Side-chain edits in a minibinder against a VOC domain-containing protein

The target was a VOC domain-containing protein from Actinomycetes: MTTLRLREIVLDCPEPRNLAEFYRRLLDWPYEPGHAEWDPDGDDWLVLVAPDDGPRLAFQRSAASPPPWSRDSTIGRVHLDVAVERLEDAHDAAVAAGARPISGTPEKDGHPADRFRVYADPAGHPFCLVQDVQ

The starting minibinder had this sequence: NEELDLVFEVIDQFELSDGNPVVFLRIRNKGSEKSLDVDFIGDPERQEKDGKEYAEVEFPVRVVDDDGNAENKTVKFPVPLKQ

Computed backbone of the complex, before any changes:
């Protein structure tokens, strides 16, 4: 029996360095050793390492863009959650870094508008900022 | 036989005004306390088993075996939906 362990979540993107820099700033996660240096021939695969050796985030060069997020999708898609203390402050920082708020963010009933908000990262992947109430 | 050493836990779940779920998940390897928080939002593919409804969630990951060999996989797992 072979046991497979989750090592990283993979985001396909046309420019891995650009996307990795966005998440490095957003998450404050360091690069895997050797990945921080610019590589004009080989930025095809970059990894950010979670503190405490948890699951990692990887960026794989791909010509295909991710499909646009849609509320009408029949297949659920997983979004990264980024826990923040104050959603308003994190929102400003995320947008300044290149995130785009996605229309369809809940406005009422079902959840408080101040609990989370959905964004597209610079490559078009959805993610959430989630306010930690404690 | 290959076995994926992945555990997920529903942290919280809401129903949006249009009836679609928002599900917050914590994902980790078995035997590890280190996790990643994720969610899905939208109208997922749904399945019914034993009178309960589940969302089929797809998750692209890179996994590694005991020998250090790694590969990309798209993991599908059922997430129970709250009523």
């Amino acid at each position: 029996m072979t046991t497979l362990r989750l090592r990283e979540i993979v985001l396909d993107c046309p420019e891995p360095r650009n996307l990795a820099e966005f998440y490095r700033r957003l998450l404050d996660w360091p690069y895997e050793p050797g990945h921080a240096e610019w590589d004009p021939d080989g930025d095809d695969w970059l990894v950010l390492v979670a503190p405490d050796d948890g699951p990692r985030l990887a960026f794989q060069r791909s010509a295909a863009s991710p499909p646009p997020w849609s509320r009408d999708s029949t297949i659920g898609r997983v979004h990264l959650d980024v826990a923040v203390e104050r959603l308003e402050d994190a929102h400003d920082a995320a947008v300044a870094a290149g995130a785009r708020p996605i229309s369809g963010t809940p406005e009422k009933d079902g959840h408080p508008a101040d609990r989370f908000r959905v964004y597209a990262d610079p490559a078009g992947h959805p993610f959430c900022l989630v306010q930690d109430v404690q | 036989n290959e076995e994926l050493d992945l555990v997920f836990e529903v942290i919280d779940q809401f129903e949006l005004s249009d009836g679609n779920p928002v599900v917050f998940l914590r994902i980790r390897n078995k035997g590890s306390e280190k996790s990643l928080d994720v969610d899905f939002i939208g109208d997922p593919e749904r399945q019914e088993k034993d009178g309960k409804e589940y969302a089929e969630v797809e998750f692209p990951v890179r996994v590694v075996d005991d020998d250090g060999n790694a590969e990309n996989k798209t993991v599908k797992f059922p997430v129970p939906l709250k009523q």

Every structure here was computed rather than measured, as was every verdict on whether an edit strengthened binding, weakened it or left it alone.

The first step was R62L, in a strand of the binder. Arg62 made backbone hydrogen bonds with the target's Arg7 and Glu8 and lay against its Glu8 and Trp45. The result was a large predicted loss, so the starting design remained the parent sequence. The variant could not be placed reliably on the target, leaving no new contacts to read. Arginine may suit this spot because it is long and positive, a good match for an acid beside an aromatic ring.

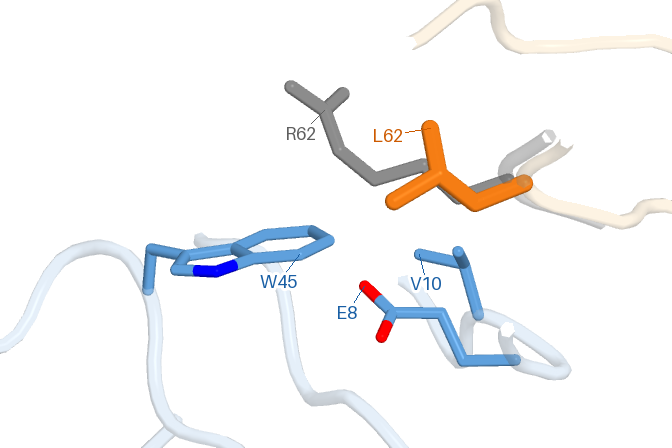
R62L with the target's Glu8, Val10 and Trp45, the old side chain in gray, the new one in orange and target residues in blue. Throughout, dashed lines are the polar contacts of just the one model drawn; a bond that most other predictions lack is treated as absent in the text.

The next step paired two strand edits, D39S and V63L. The binder's Asp39 hydrogen-bonded to the target's His79, touched its Cys128 and sat close to its Asp81, while binder Val63 rested on target Leu4 and Arg5. The pair scored far above the parent sequence, and both edits were carried forward. Ser39 still bonded to His79 and added a hydrogen bond to Asp81; Leu63 touched only Leu4. Replacing a repulsion between two acids with a hydrogen bond is a plausible explanation, although neither edit was tested alone.

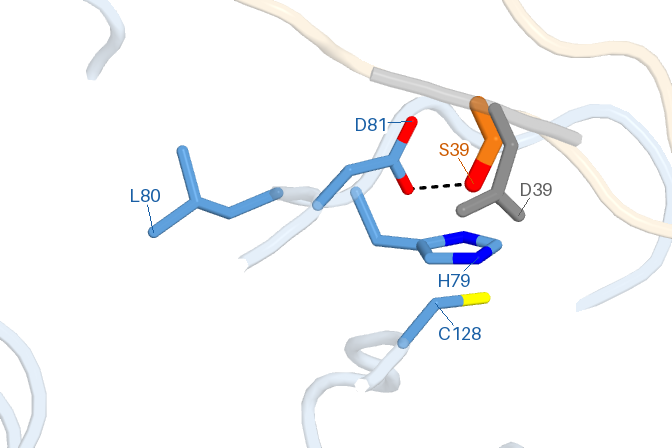
D39S beside the target's His79, Leu80, Asp81 and Cys128.

Then came F40I with E58R, both in strands. The binder's Phe40 only grazed target Arg77, Val78 and His79, and its Glu58 brushed target Gly76 and Val78. Computed binding went down, and the pair was dropped. Ile40 now touched Gly76 and Arg58 made a backbone hydrogen bond with it, but contacts disappeared elsewhere, including binder Ile27 on target Leu6 and binder Pro44 on target Ile75. Those losses may have outweighed the gains, and either edit could have been responsible.

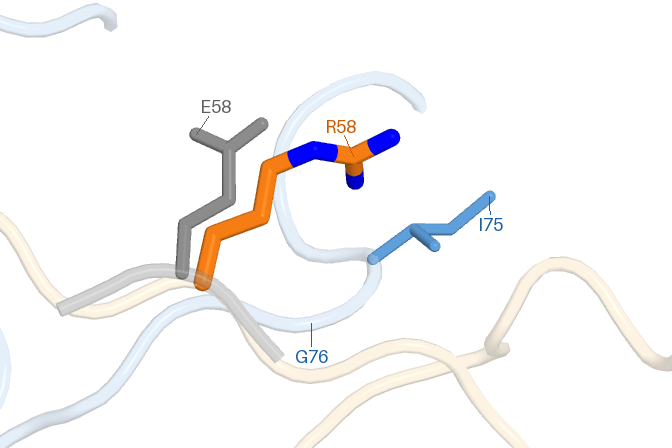
E58R near the target's Ile75 and Gly76.

F59L changed a binder strand residue whose ring lay on the target's Val78. This edit was computed to be favorable and entered the parent sequence. Leu59 reached both Ile9 and Val78 of the target, and binder Phe40 also settled against Val78, although a few contacts elsewhere were lost. A branched aliphatic side chain probably fitted between these two hydrophobic residues more comfortably than a flat ring did.

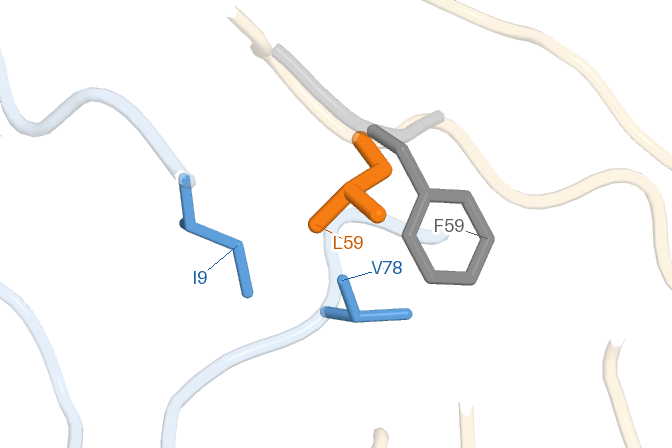
F59L with the target's Ile9 and Val78.

At the binder's amino terminus, N1S replaced an asparagine that shared a backbone hydrogen bond with the target's Thr2. The variant scored about level with the parent sequence and was not kept. Ser1 made the same bond, as one might expect of an interaction that uses only main-chain atoms.

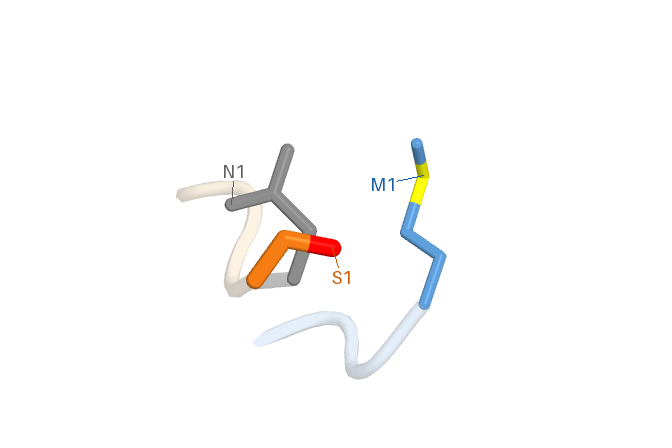
N1S next to the target's Met1.

One residue along, E2R reversed a charge in the binder's first strand, where Glu2 leaned on the target's Leu4. Predicted binding hardly moved, and the parent sequence stood. Arg2 leaned on the same leucine. Both side chains have a stretch of methylene groups, which presumably served this contact whatever charge lay at the tip.

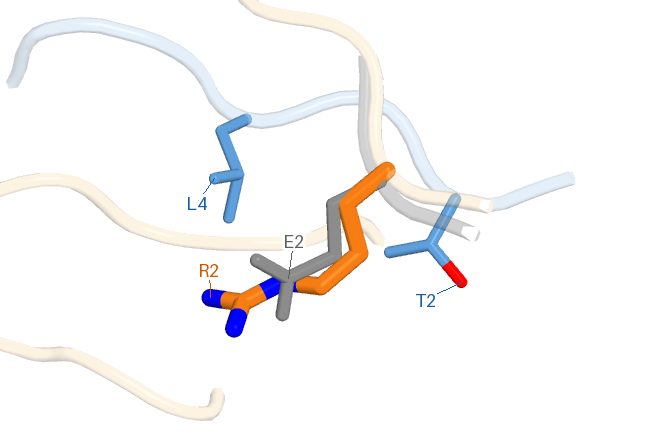
E2R alongside the target's Thr2 and Leu4.

D18Q removed a charge from a binder loop. In the parent sequence, Asp18 made only glancing contact with the target's Arg71. The edit was computed to be neutral and was left behind. Gln18 found no consistent partner on the target, suggesting that this side chain had been contributing little.

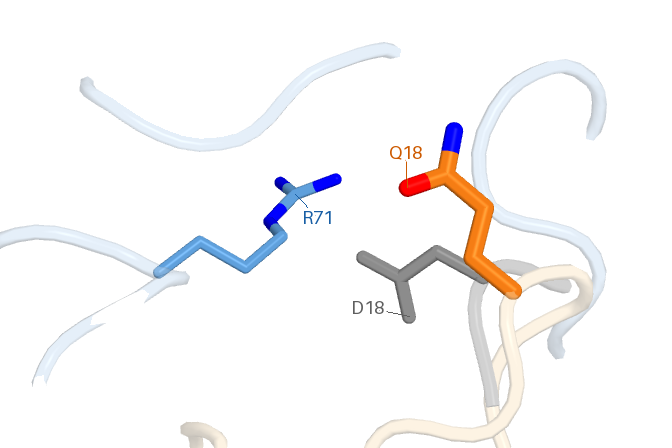
D18Q shown with the target's Arg71.

In another binder loop, K34V replaced a lysine lying against the target's Asp52 and Gly54. There was no clear predicted gain or loss, and lysine stayed. Val34 touched the same residues. A lysine near an aspartate can look important, but no salt bridge had been modelled between them, and simple surface contact was apparently enough.

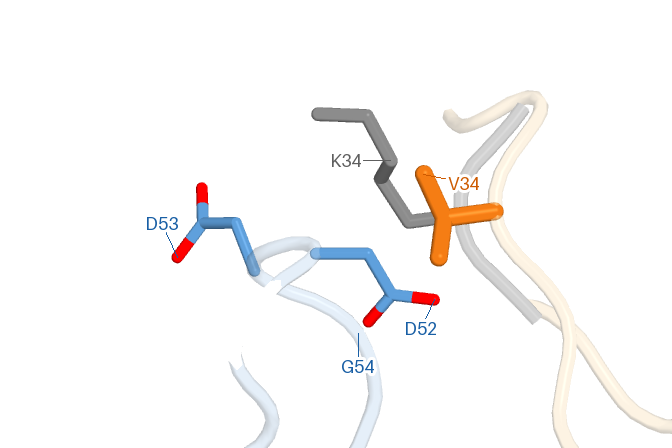
K34V by the target's Asp52, Asp53 and Gly54.

D65E lengthened an acidic side chain in a binder strand, where Asp65 touched the target's Thr2. By the score the two versions were equivalent, so the parent sequence was unchanged. Glu65 reached target Leu4 as well as Thr2, but the extra contact brought no evident benefit.

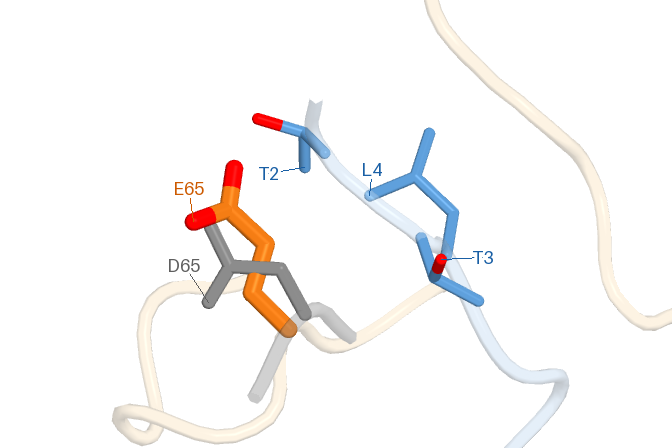
D65E with the target's Thr2, Thr3 and Leu4.

At the same position, D65F put an aromatic ring in place of the aspartate that touched target Thr2. Computed binding fell sharply, and the edit was discarded. Phe65 met the target's Thr2 and Leu4, just as glutamate had, so the contacts did not explain the difference. Since both acids were acceptable, the position may prefer a negative or polar group, or may have little room for a rigid ring.

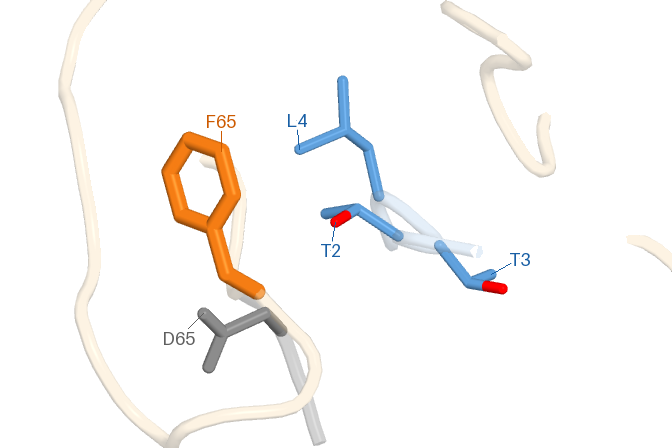
D65F with the target's Thr2, Thr3 and Leu4.

S39P returned to the binder strand that ran beside the target's His79. Ser39 paired with that residue's backbone and also hydrogen-bonded to the side chains of target His79 and Asp81. Proline was far inferior by the score, and serine was retained. No trustworthy bound arrangement emerged. Proline lacks the backbone amide hydrogen that both aspartate and serine offer, and it fits poorly within a strand, so it probably disrupted the pairing.

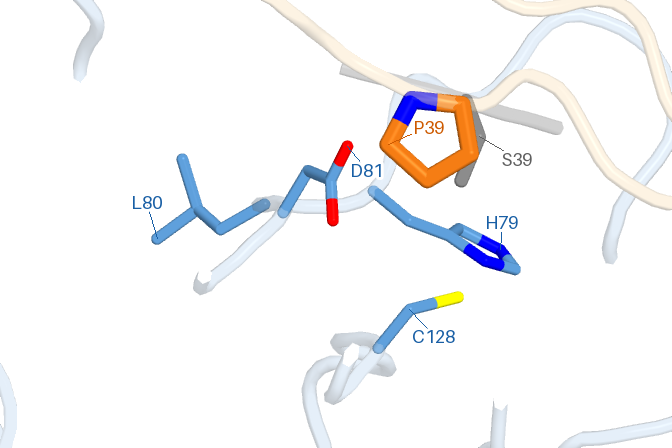
S39P beside the target's His79, Leu80, Asp81 and Cys128.

The following step enlarged two hydrophobic strand residues, with L4W and V61I. The binder's Leu4 lay on the target's own Leu4, and binder Val61 on target Leu6. Together the edits were computed to be strongly unfavorable, and neither was adopted. Trp4 kept its contact and Ile61 added target Ile9, but the binder's Asn1 and Glu3 lost their backbone hydrogen bonds to target Thr2. The bulky tryptophan may have pried the first strand loose, though its effect could not be separated from that of the isoleucine.

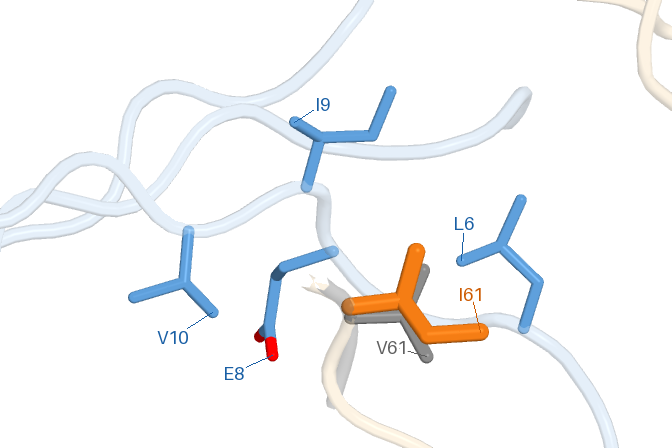
V61I among the target's Leu6, Glu8, Ile9 and Val10.

F24R introduced a charge into a binder strand, where Phe24 rested against the target's Asp81, Phe116 and Val130. Computed binding went up, and this variant became the parent sequence. Arg24 formed a salt bridge with Asp81 while still touching Phe116 and Val130. Nearby, binder Phe14 and Leu16 gained contact with Phe116, although binder Asp12 lost its salt bridge to target Arg115. Arginine likely suited this mixed patch by offering a charge to the acid and a long stem to the nonpolar neighbors.

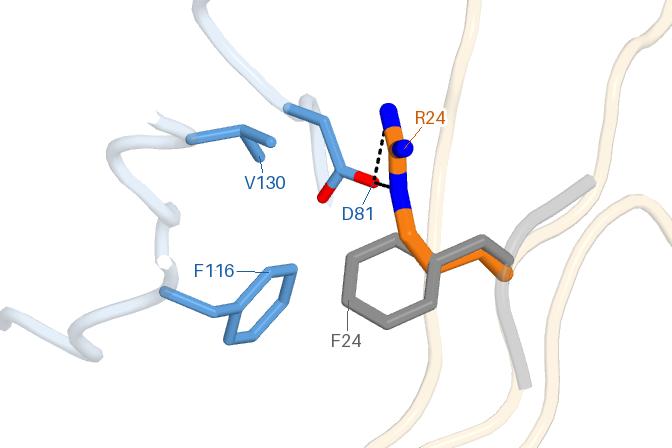
F24R with the target's Asp81, Phe116 and Val130.

L6V shortened the binder's Leu6, a strand residue that touched Leu6 of the target. Predicted binding was essentially preserved, and the parent sequence kept its leucine. Val6 held the same contact, so a somewhat smaller aliphatic group seemed sufficient there.

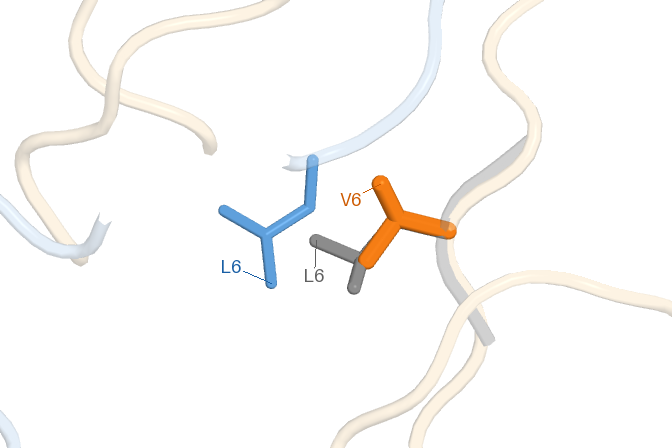
L6V against the target's Leu6.

Another step combined D18E in a loop with L63R in a strand. By now the binder's Asp18 hydrogen-bonded to the backbone of target Gly104, and its Leu63 lay against target Leu4 and Arg5. The variant scored far below the parent sequence and was set aside. Glu18 kept its bond, whereas Arg63 scarcely reached its former partners, and the binder's first three residues each lost contact with a target neighbor. Suspicion fell on the arginine, which put a positive charge beside a leucine and another arginine, but the paired edits could not settle the matter.

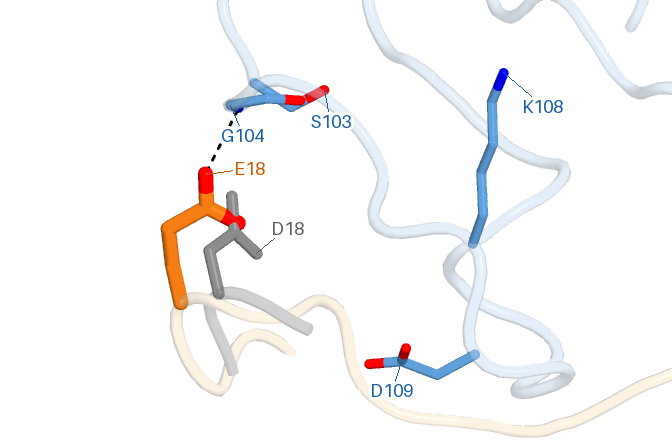
D18E near the target's Ser103, Gly104, Lys108 and Asp109.

E3K reversed a charge in the binder's first strand. Glu3 touched the target's Met1 and made backbone hydrogen bonds with its Thr2 and Leu4. The computed outcome was about a tie, and the edit was not carried forward. Lys3 kept all of those interactions, which suggested that the backbone mattered more here than the charge.

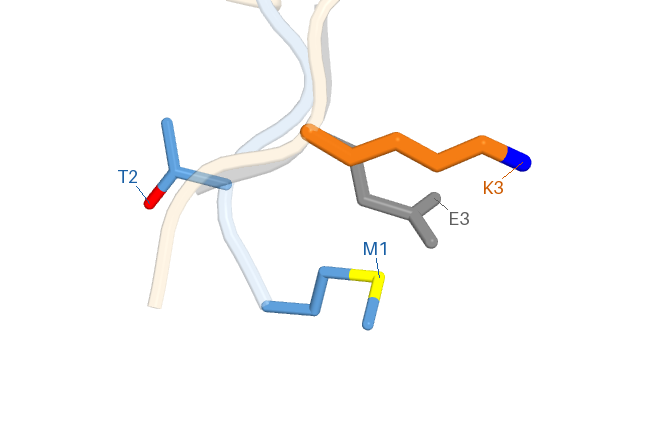
E3K next to the target's Met1 and Thr2.

The best design overall carried F24R, D39S, F59L and V63L, and was far superior to the starting design by the score. Its sequence was: NEELDLVFEVIDQFELSDGNPVVRLRIRNKGSEKSLDVSFIGDPERQEKDGKEYAEVELPVRLVDDDGNAENKTVKFPVPLKQ

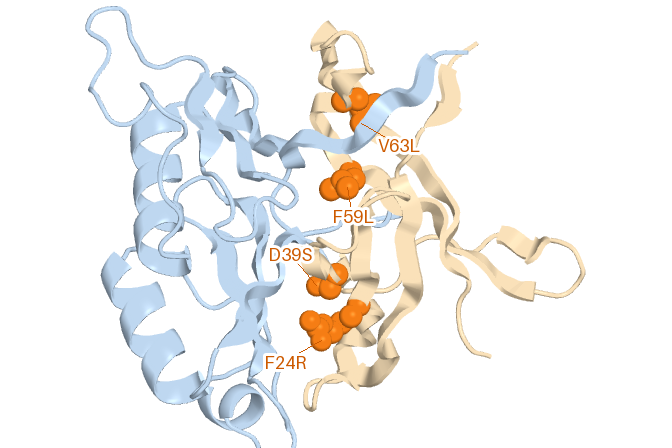
The whole final complex, with the target in pale blue, the binder in pale orange and the side chains that differ from the start as orange spheres.

What, then, did this target want from a binder? In the confidently modelled final complex, backbone pairing carried much of the interface. Binder residues 1, 3 and 5 bonded to target Thr2 and Leu4, binder residues 60, 62 and 64 to the target strand from Arg5 to Val10, and binder residues 37 and 39 to target Asp81 and His79.

On that framework, the predictions favored partners for the target's Asp81: arginine at binder position 24 and a small hydrogen-bonding serine at 39. They favored leucine at 59 against target Ile9 and Val78, arginine at 62 beside target Glu8 and Trp45, and an aliphatic residue at 63 over target Leu4, with the caution that the serine and the leucine at 63 arrived together. Binder positions 1, 2, 3, 6, 18 and 34 tolerated the single edits tried, and either acid served at 65.

The predictions argued against proline at 39, leucine at 62 and phenylalanine at 65. Less certainly, because the evidence came from paired edits, they also discouraged an acid at 39, a positive charge at 63, added bulk at 4 and 61 together, and F40I combined with E58R.